The site on this target sets a mixed chemical problem. Charged and amide side chains, which need polar partners once they are shielded from water, lie among aromatic and aliphatic groups, on a surface built from both helices and loops. The target is a calcineurin-like phosphoesterase domain-containing protein from Bacteroidota, possibly one domain of it, and the binder is a nanobody. Nothing here was measured: the structures and all effects on binding are computed predictions.

Target sequence: MIAGKTKFLCLNTNALESDYSNPVPDFSFIEQERQKDITRFEQTVVVMHARPTSDQFNNNVASVFQYSIKQFPNLLYCTNGHDHIYQKEDIFKDGIIYYGTPNIGKRQFLIFTITKDHYTHELVSY

Starting nanobody: QVQLVESGGGLVQVGGSLRLSCVVSGSDINLYAVGWYRQAPGKRREMVADINFLGRTYYAGSVKGRFTISRDNAKKTSYLQMNNVKPEDTGVYYCRLVTGRVYWGQGTQVTVSS

Predicted structure:
Amino acid sequence: MIAGKTKFLCLNTNALESDYSNPVPDFSFIEQERQKDITRFEQTVVVMHARPTSDQFNNNVASVFQYSIKQFPNLLYCTNGHDHIYQKEDIFKDGIIYYGTPNIGKRQFLIFTITKDHYTHELVSY
Amino acid sequence: QVQLVESGGGLVQVGGSLRLSCVVSGSDINLYAVGWYRQAPGKRREMVADINFLGRTYYAGSVKGRFTISRDNAKKTSYLQMNNVKPEDTGVYYCRLVTGRVYWGQGTQVTVSS
């Protein structure tokens, strides 16, 4: 999905949904999305279910996943659901921050503001 | 301080061949995508060729079968072999490295003369 010049790469990363016909993460899909409309986006945000290192991520391919998404231009940040708590971590020590989103039961949500080459985030409590 | 320096451009006759090089300093290229783009006067910069971190290649339809992208990770270098060049291949050729950030070289001029 492209909004303005930003590609939102939405990935299934829950290994419990993996099977012989539907690998998770689907690296063929990731590569297809990298090539699709390659000149129409200048920055990237990855949205996923389970984050790398989580128990529902296929951690045998974590480093391939890391490098696959870093082939996208100006990867700003990653965000994941699943864990239901606010988290902020540079998982691979490469400057790419993974943001875990809180669940609605904590009366919190994240706002990301994306500009050219930059982003900010805010955890809002209500 | 990642720098990309293109070389190998110049004047080439229609039907001729030319090999462009892109040397990267300040980073290796082992795990990153490298691309070649070109820009003719008054036109937008367009993708010519791309090679992913595993060596899979992609080409614009206008150059497929004539151009070959390759990489030599030990030399931190990508090559664009241009065969059977046409007048429409004239332009400034830019190397692109993607590491989660995008880096561009300053470009090398290719001019195809009849």

Numbering runs sequentially along each chain, with no antibody scheme applied. Mutations always refer to the binder. On the target, Glu31, Arg34, Gln35, Tyr67, Lys70 and Gln71 lie in helices, while Ile38, Thr39 and Phe72 through Leu75 lie in loops. Each variant is built on the current lead and compared with it, beginning with the starting nanobody.

## Variant 1: positions 53 and 98

p.Phe53Asn + p.Val98Ile is predicted to weaken binding greatly. In the current lead, Phe53 of CDR2 rests against target Tyr67 and Gln71, and Val98 of CDR3 against Gln71 and Phe72. The variant cannot be placed reliably. Losing the ring or enlarging the valine could be responsible, and the pair is dropped.

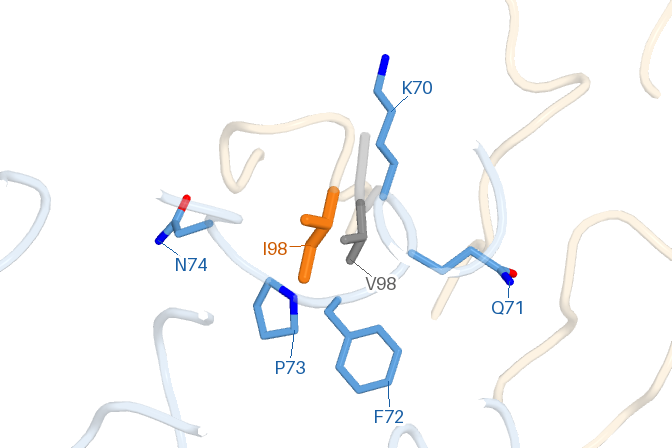
p.Val98Ile overlaid on the earlier pose near target Gln71 and Phe72, with the old side chain gray, the new one orange and target residues blue. These views use one predicted model apiece and draw its polar contacts as dashes; only those that persist from model to model count as bonds in the text.

## Variant 2: position 100

With p.Gly100Ser, predicted affinity is much lower. Gly100 in CDR3 hydrogen-bonds, backbone to backbone, with target Lys70, Asn74 and Leu75. With serine, no dependable complex emerges. Such a close approach may leave no room for a side chain, or may need backbone angles that favor glycine.

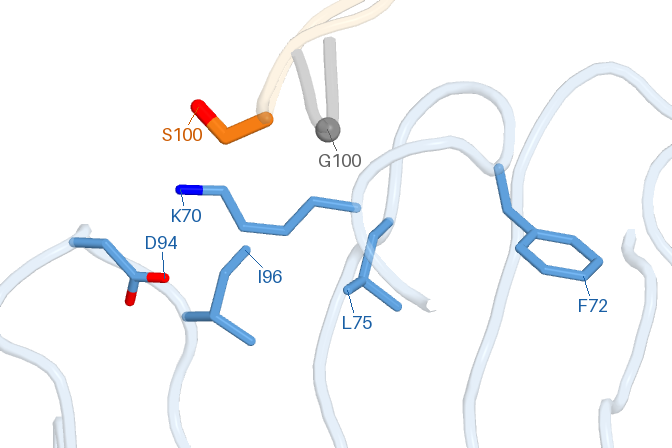
p.Gly100Ser near target Lys70, Phe72 and Leu75.

## Variant 3: positions 98 and 102

p.Val98Ala + p.Val102Ala, both in CDR3, comes out about level in the prediction. Ala98 keeps target Gln71 but gives up Phe72. Ala102, like valine, lies against Pro73 and makes a backbone hydrogen bond to Asn74. Binder Tyr37 gains contact with target Thr39, while binder Arg96 nears the like-charged Arg34. Gains and losses may cancel, and the current lead stays.

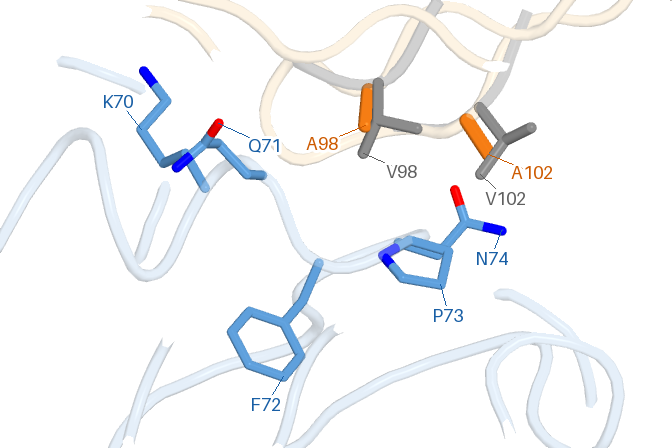
p.Val98Ala + p.Val102Ala with target Gln71, Phe72, Pro73 and Asn74.

## Variant 4: positions 96 and 98

The CDR3 pair p.Arg96Gln + p.Val98Leu is predicted to destabilize the complex. Arg96 only grazes target Ile38 and Pro73, and glutamine finds no lasting partner. Leu98 still meets Gln71 but trades Phe72 for Pro73, and binder Asn52 stops packing against target Glu31. The longer leucine may fit less well, though the mutations cannot be judged separately. Neither is kept.

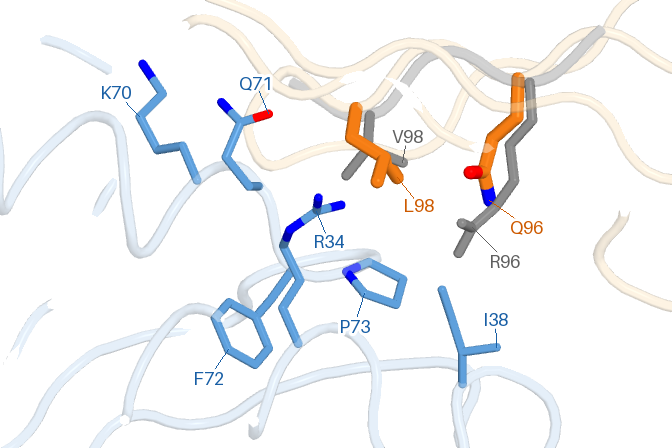
p.Arg96Gln + p.Val98Leu with target Ile38, Gln71, Phe72 and Pro73.

## Variant 5: positions 52 and 58

p.Asn52Tyr + p.Tyr58Thr falls far behind in the prediction. Both original CDR2 residues hydrogen-bond to target Glu31 and lie against it, and Tyr58 also covers Gln35. The variant's binding geometry is uncertain. A ring may crowd position 52, and threonine is probably too short to stand in for Tyr58.

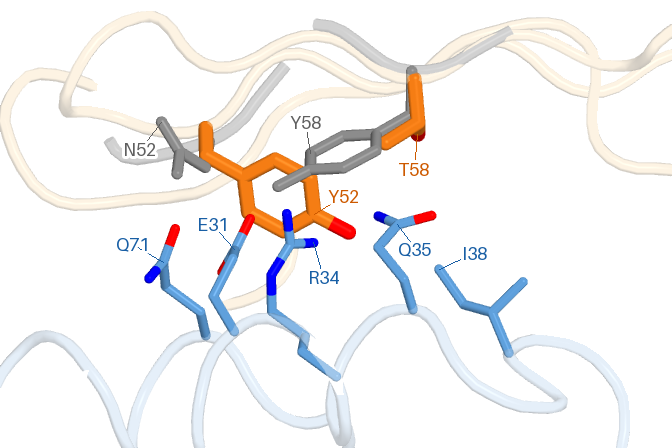
p.Asn52Tyr + p.Tyr58Thr overlaid on the earlier pose near target Glu31, Arg34 and Gln35.

## Variant 6: positions 32 and 53

Predicted affinity drops steeply with p.Tyr32Phe + p.Phe53Thr. Tyr32 in CDR1 merely brushes target Gln71, whereas Phe53 sits against both Tyr67 and Gln71. No convincing arrangement is found for the variant. Removing a contacting ring seems the likelier cause than removing a peripheral hydroxyl, but this pair cannot establish that.

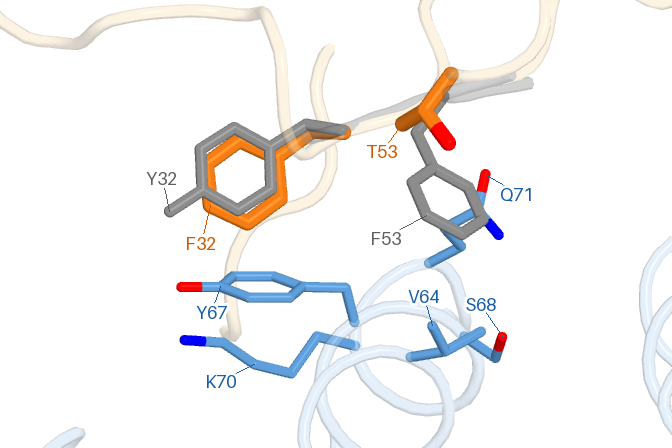
p.Tyr32Phe + p.Phe53Thr overlaid on the earlier pose near target Tyr67 and Gln71.

## Variant 7: position 31

p.Leu31Ser is predicted to destabilize the complex severely. Leu31 in CDR1 leans on target Tyr67, and the serine variant has no well-defined placement. A small polar group presumably cannot replace the hydrocarbon surface that leucine offers the ring.

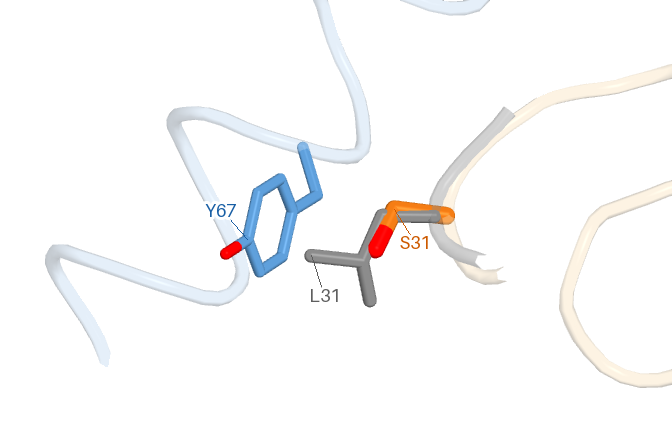
p.Leu31Ser beside target Tyr67.

## Variant 8: position 100

For p.Gly100Arg, the prediction is much weaker binding. Arginine brings a long, charged side chain to where glycine meets the backbone of target Lys70, Asn74 and Leu75, and the docking becomes unreliable. Since small, neutral serine fares similarly, charge alone is an unlikely explanation.

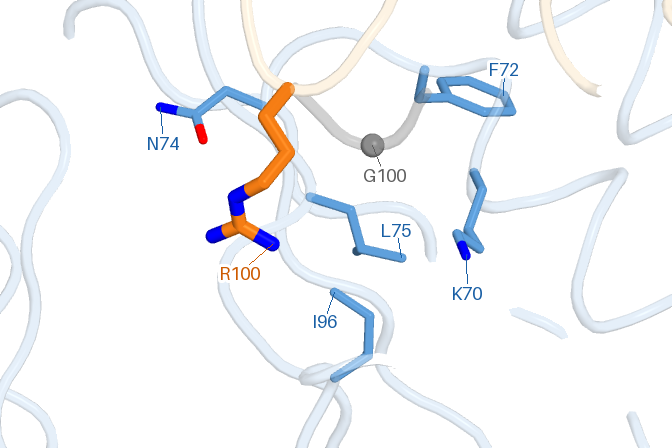
p.Gly100Arg near target Lys70, Asn74 and Leu75.

## Variant 9: positions 53 and 101

p.Phe53Ile + p.Arg101Leu comes out behind in the prediction. Ile53 preserves the packing and backbone hydrogen bond to target Gln71 but no longer reaches Tyr67. At CDR3 position 101, leucine skims Asn74 just as arginine does. The lost ring contact is the visible difference and a plausible, though unisolated, cause. The current lead is unchanged.

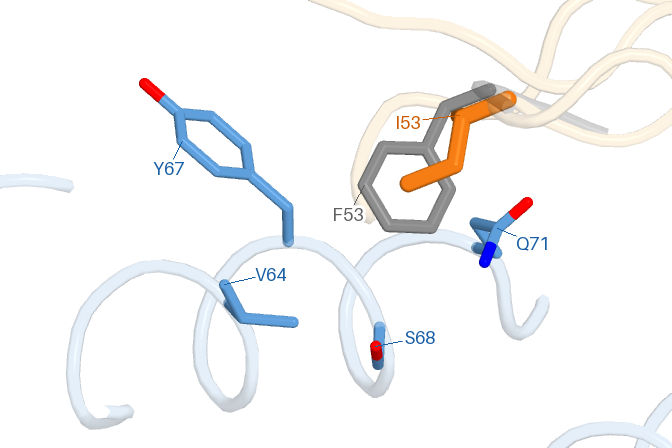
p.Phe53Ile with target Val64, Tyr67, Ser68 and Gln71.

## Variant 10: position 100

p.Gly100Leu gives far lower predicted affinity. The glycine's backbone bonds to target Lys70, Asn74 and Leu75 give way to an unresolved interface. Polar, charged and hydrophobic replacements now agree, suggesting that the difficulty is having a side chain here at all.

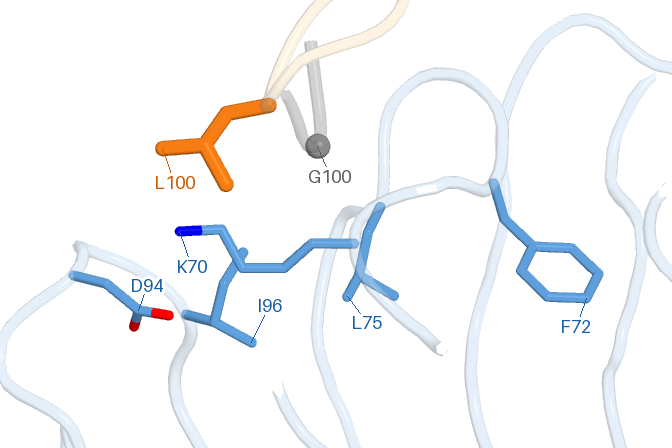
p.Gly100Leu near target Lys70, Phe72 and Leu75.

## Variant 11: position 50

p.Asp50Gln is predicted to weaken binding sharply. Asp50 in CDR2 forms a salt bridge with target Arg34 and a hydrogen bond with Gln35. Glutamine can hydrogen-bond but is longer and uncharged, and the variant finds no trustworthy fit. The short carboxylate probably matters for both charge and reach.

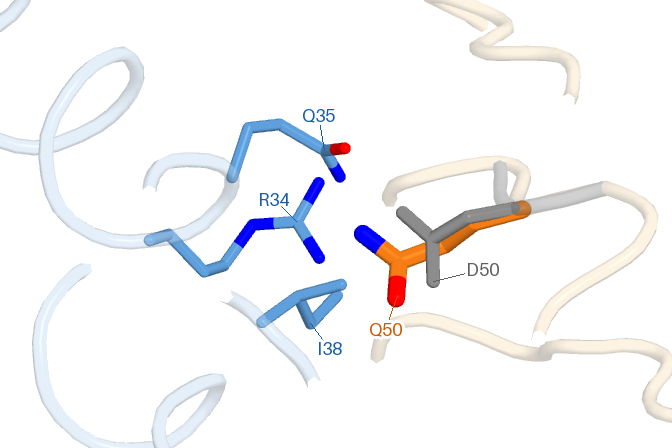
p.Asp50Gln overlaid on the earlier pose near target Arg34, Gln35 and Ile38.

## Variant 12: position 98

With p.Val98Pro, the predicted complex is far less stable. Valine touches target Gln71 and Phe72, while the proline variant cannot be positioned with confidence. Alanine was tolerated in variant 3, so lost bulk is a poor explanation. More likely, proline's constrained backbone and missing amide hydrogen disturb CDR3 near Gly100.

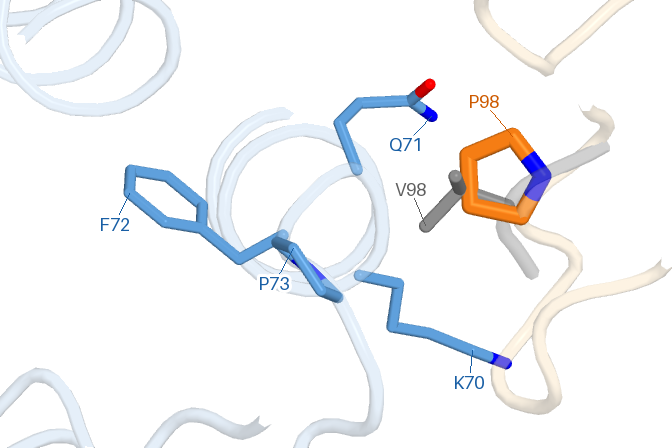
p.Val98Pro near target Gln71, Phe72 and Pro73.

## Variant 13: position 58

Predicted affinity is lower for p.Tyr58Trp. Tryptophan still covers target Glu31 and Gln35 but lacks tyrosine's hydrogen bond to Glu31. Binder Leu31 and Ala33 gain backbone hydrogen bonds to Gln71, while Val98 loses Gln71 and Phe72. The larger ring appears to shift the binder as well as removing a useful hydroxyl, and tyrosine is retained.

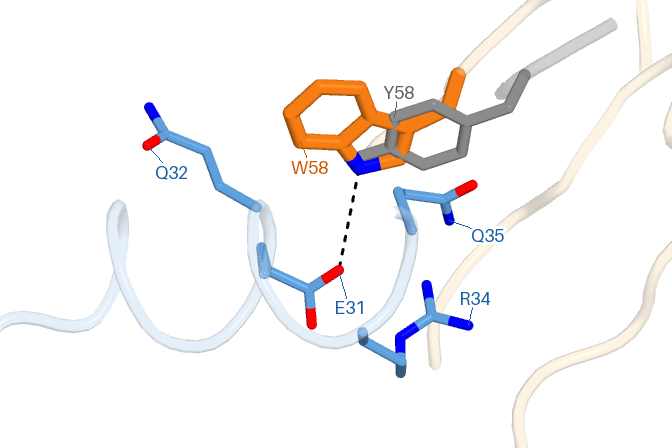
p.Tyr58Trp with target Glu31, Gln32, Arg34 and Gln35.

## Variant 14: position 96

p.Arg96Pro is predicted to weaken binding. Proline turns arginine's glancing contact with target Ile38 into real packing, joined by binder Tyr37, and Leu31 and Ala33 gain backbone bonds to target Gln71. However, Asp50 loses its hydrogen bond to Gln35, Ala33 its packing on Gln71, and Asn52 its packing on Glu31. The rearrangement seems to cost more than it returns, so arginine stays.

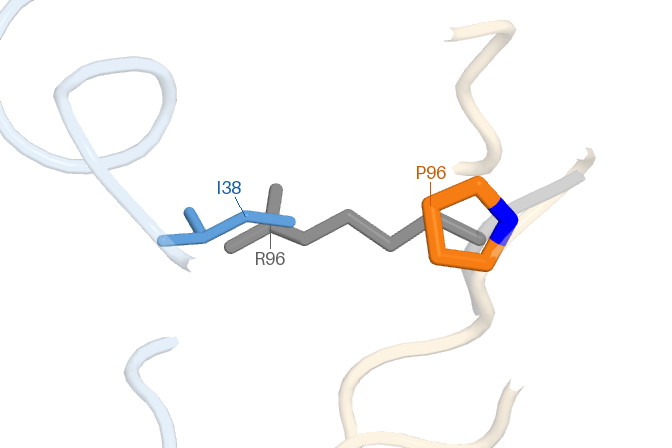
p.Arg96Pro beside target Ile38, with the old binder overlaid on the new pose.

## Variant 15: position 52

p.Asn52Ser is predicted to strengthen binding greatly. Asparagine hydrogen-bonds to target Glu31 and presses against it, whereas serine only lightly approaches Glu31, Arg34 and Gln71. Binder Tyr58 also loses its packing on Glu31, though it keeps the hydrogen bond. These contacts do not explain the gain. A smaller residue may relieve crowding in CDR2, which would also fit the tyrosine result in variant 5. This variant becomes the current lead.

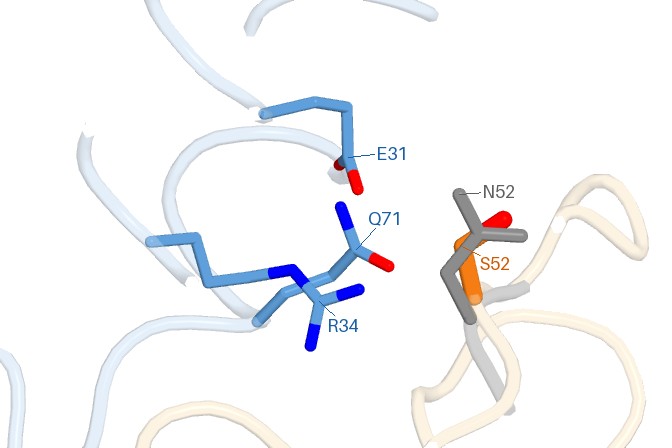
p.Asn52Ser with target Glu31, Arg34 and Gln71.

## Variant 16: positions 50 and 58

p.Asp50Val + p.Tyr58Arg trails the current lead by a wide margin in the prediction. Valine cannot reproduce the polar bonds of Asp50 to target Arg34 and Gln35, and arginine replaces the ring that covers Gln35 and bonds to Glu31. Arginine could in principle pair with Glu31, but no credible complex results. Losing the aspartate may suffice, given variant 11, and the pair is dropped.

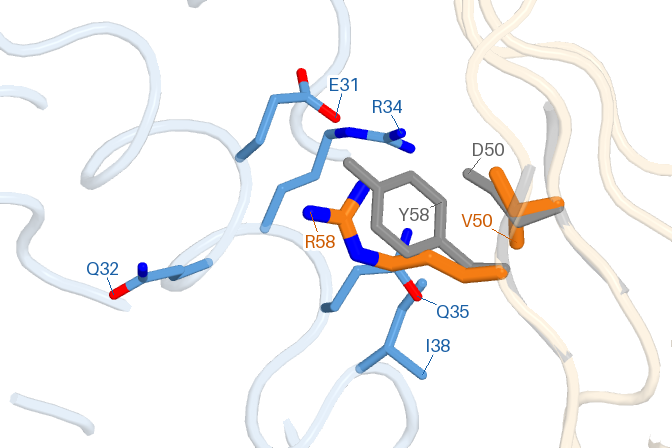
p.Asp50Val + p.Tyr58Arg overlaid on the earlier pose near target Glu31, Arg34 and Gln35.

## Variant 17: positions 30 and 32

Predicted affinity is higher with p.Asn30Ser + p.Tyr32Ala, both in CDR1. Position 30 has no persistent target contact before or after. Tyr32 lies against target Tyr67 in the current lead, and alanine gives that up. The contacts offer no reason for the improvement, although smaller residues might let the loop settle more easily. Neither mutation can be credited alone, and both join p.Asn52Ser in the current lead.

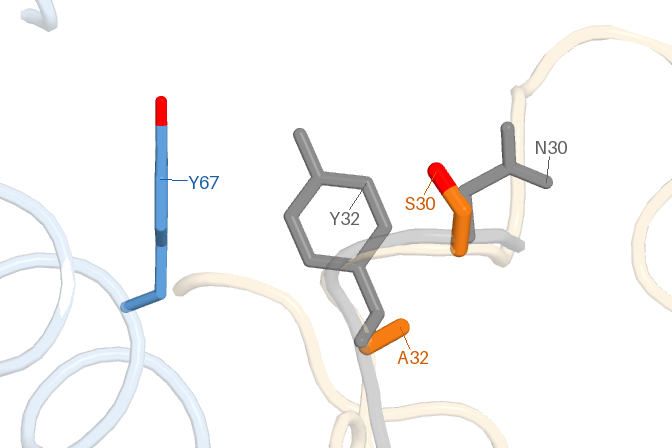
p.Asn30Ser + p.Tyr32Ala near target Tyr67.

## Variant 18: position 53

On its own, p.Phe53Thr is predicted to destabilize the complex markedly. Phenylalanine spans target Tyr67 and Gln71, and with threonine the binder's orientation is in doubt. This isolates a mutation seen in variant 6, now on a different background. Together with the asparagine and isoleucine variants, it suggests that position 53 needs a large nonpolar side chain, preferably a ring.

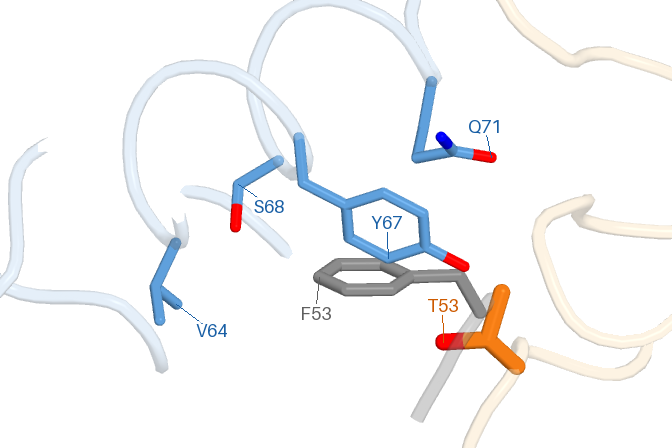
p.Phe53Thr near target Val64, Tyr67, Ser68 and Gln71.

## Variant 19: positions 101 and 102

p.Arg101Lys + p.Val102Asp leaves predicted affinity essentially unchanged. Lysine, like arginine, hardly reaches target Asn74. Asp102 keeps the Pro73 contact and the backbone hydrogen bond to Asn74, and adds packing on Asn74. Binder Arg96 gains contact with Pro73, while Gly100 loses its bond to Asn74. Position 102 seems tolerant because its hydrogen bond uses the backbone. The pair is not carried forward.

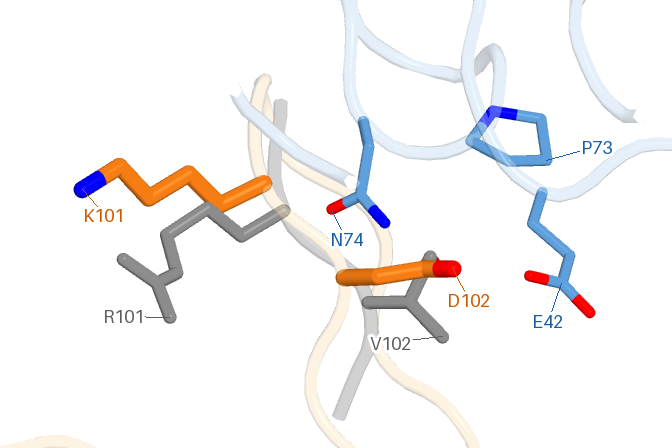
p.Arg101Lys + p.Val102Asp with target Glu42, Pro73 and Asn74.

## The resulting design

The best design is variant 17, carrying p.Asn30Ser + p.Tyr32Ala + p.Asn52Ser. Its predicted affinity is much higher than that of the starting nanobody, and its interface is modelled with confidence.

Final nanobody: QVQLVESGGGLVQVGGSLRLSCVVSGSDISLAAVGWYRQAPGKRREMVADISFLGRTYYAGSVKGRFTISRDNAKKTSYLQMNNVKPEDTGVYYCRLVTGRVYWGQGTQVTVSS

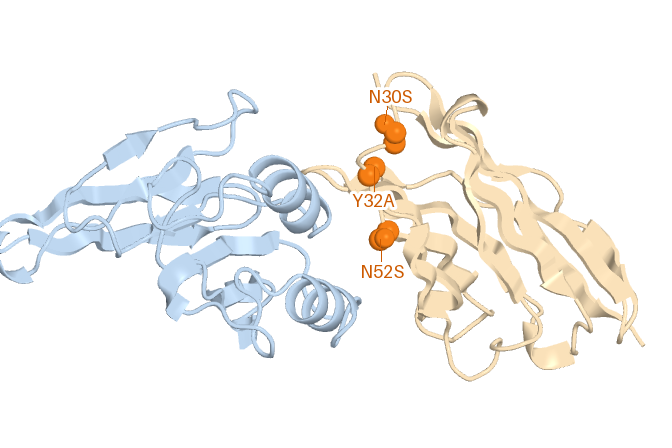
The whole final complex, with the target pale blue, the binder pale orange and side chains that differ from the start as orange spheres.

## What the target wants

Along the target helices, the predictions favor nonpolar cover for Tyr67, supplied by binder Leu31 and Phe53, with Phe53 and Ala33 also meeting Gln71. The charged patch favors a short acid at binder position 50, facing target Arg34 and Gln35, and tyrosine at 58, whose ring and hydroxyl suit Gln35 and Glu31.

Where target Lys70 leads into the loop, the predictions favor glycine at binder position 100 for backbone bonding. A small aliphatic residue suits position 98, beside target Gln71 and Phe72, while 101 and 102 appear more permissive. Framework Tyr37 and Met47 add contacts with target Thr39 and Ile38, although neither was mutated.

The predictions argue against side chains at binder position 100, proline at 96 or 98, small polar residues at 31 or 53, and replacing Asp50 or Tyr58. They favor serine at 52, and serine at 30 together with alanine at 32. Both predicted gains come from smaller residues next to the main contacts, so a side chain that touches this target is not necessarily helping.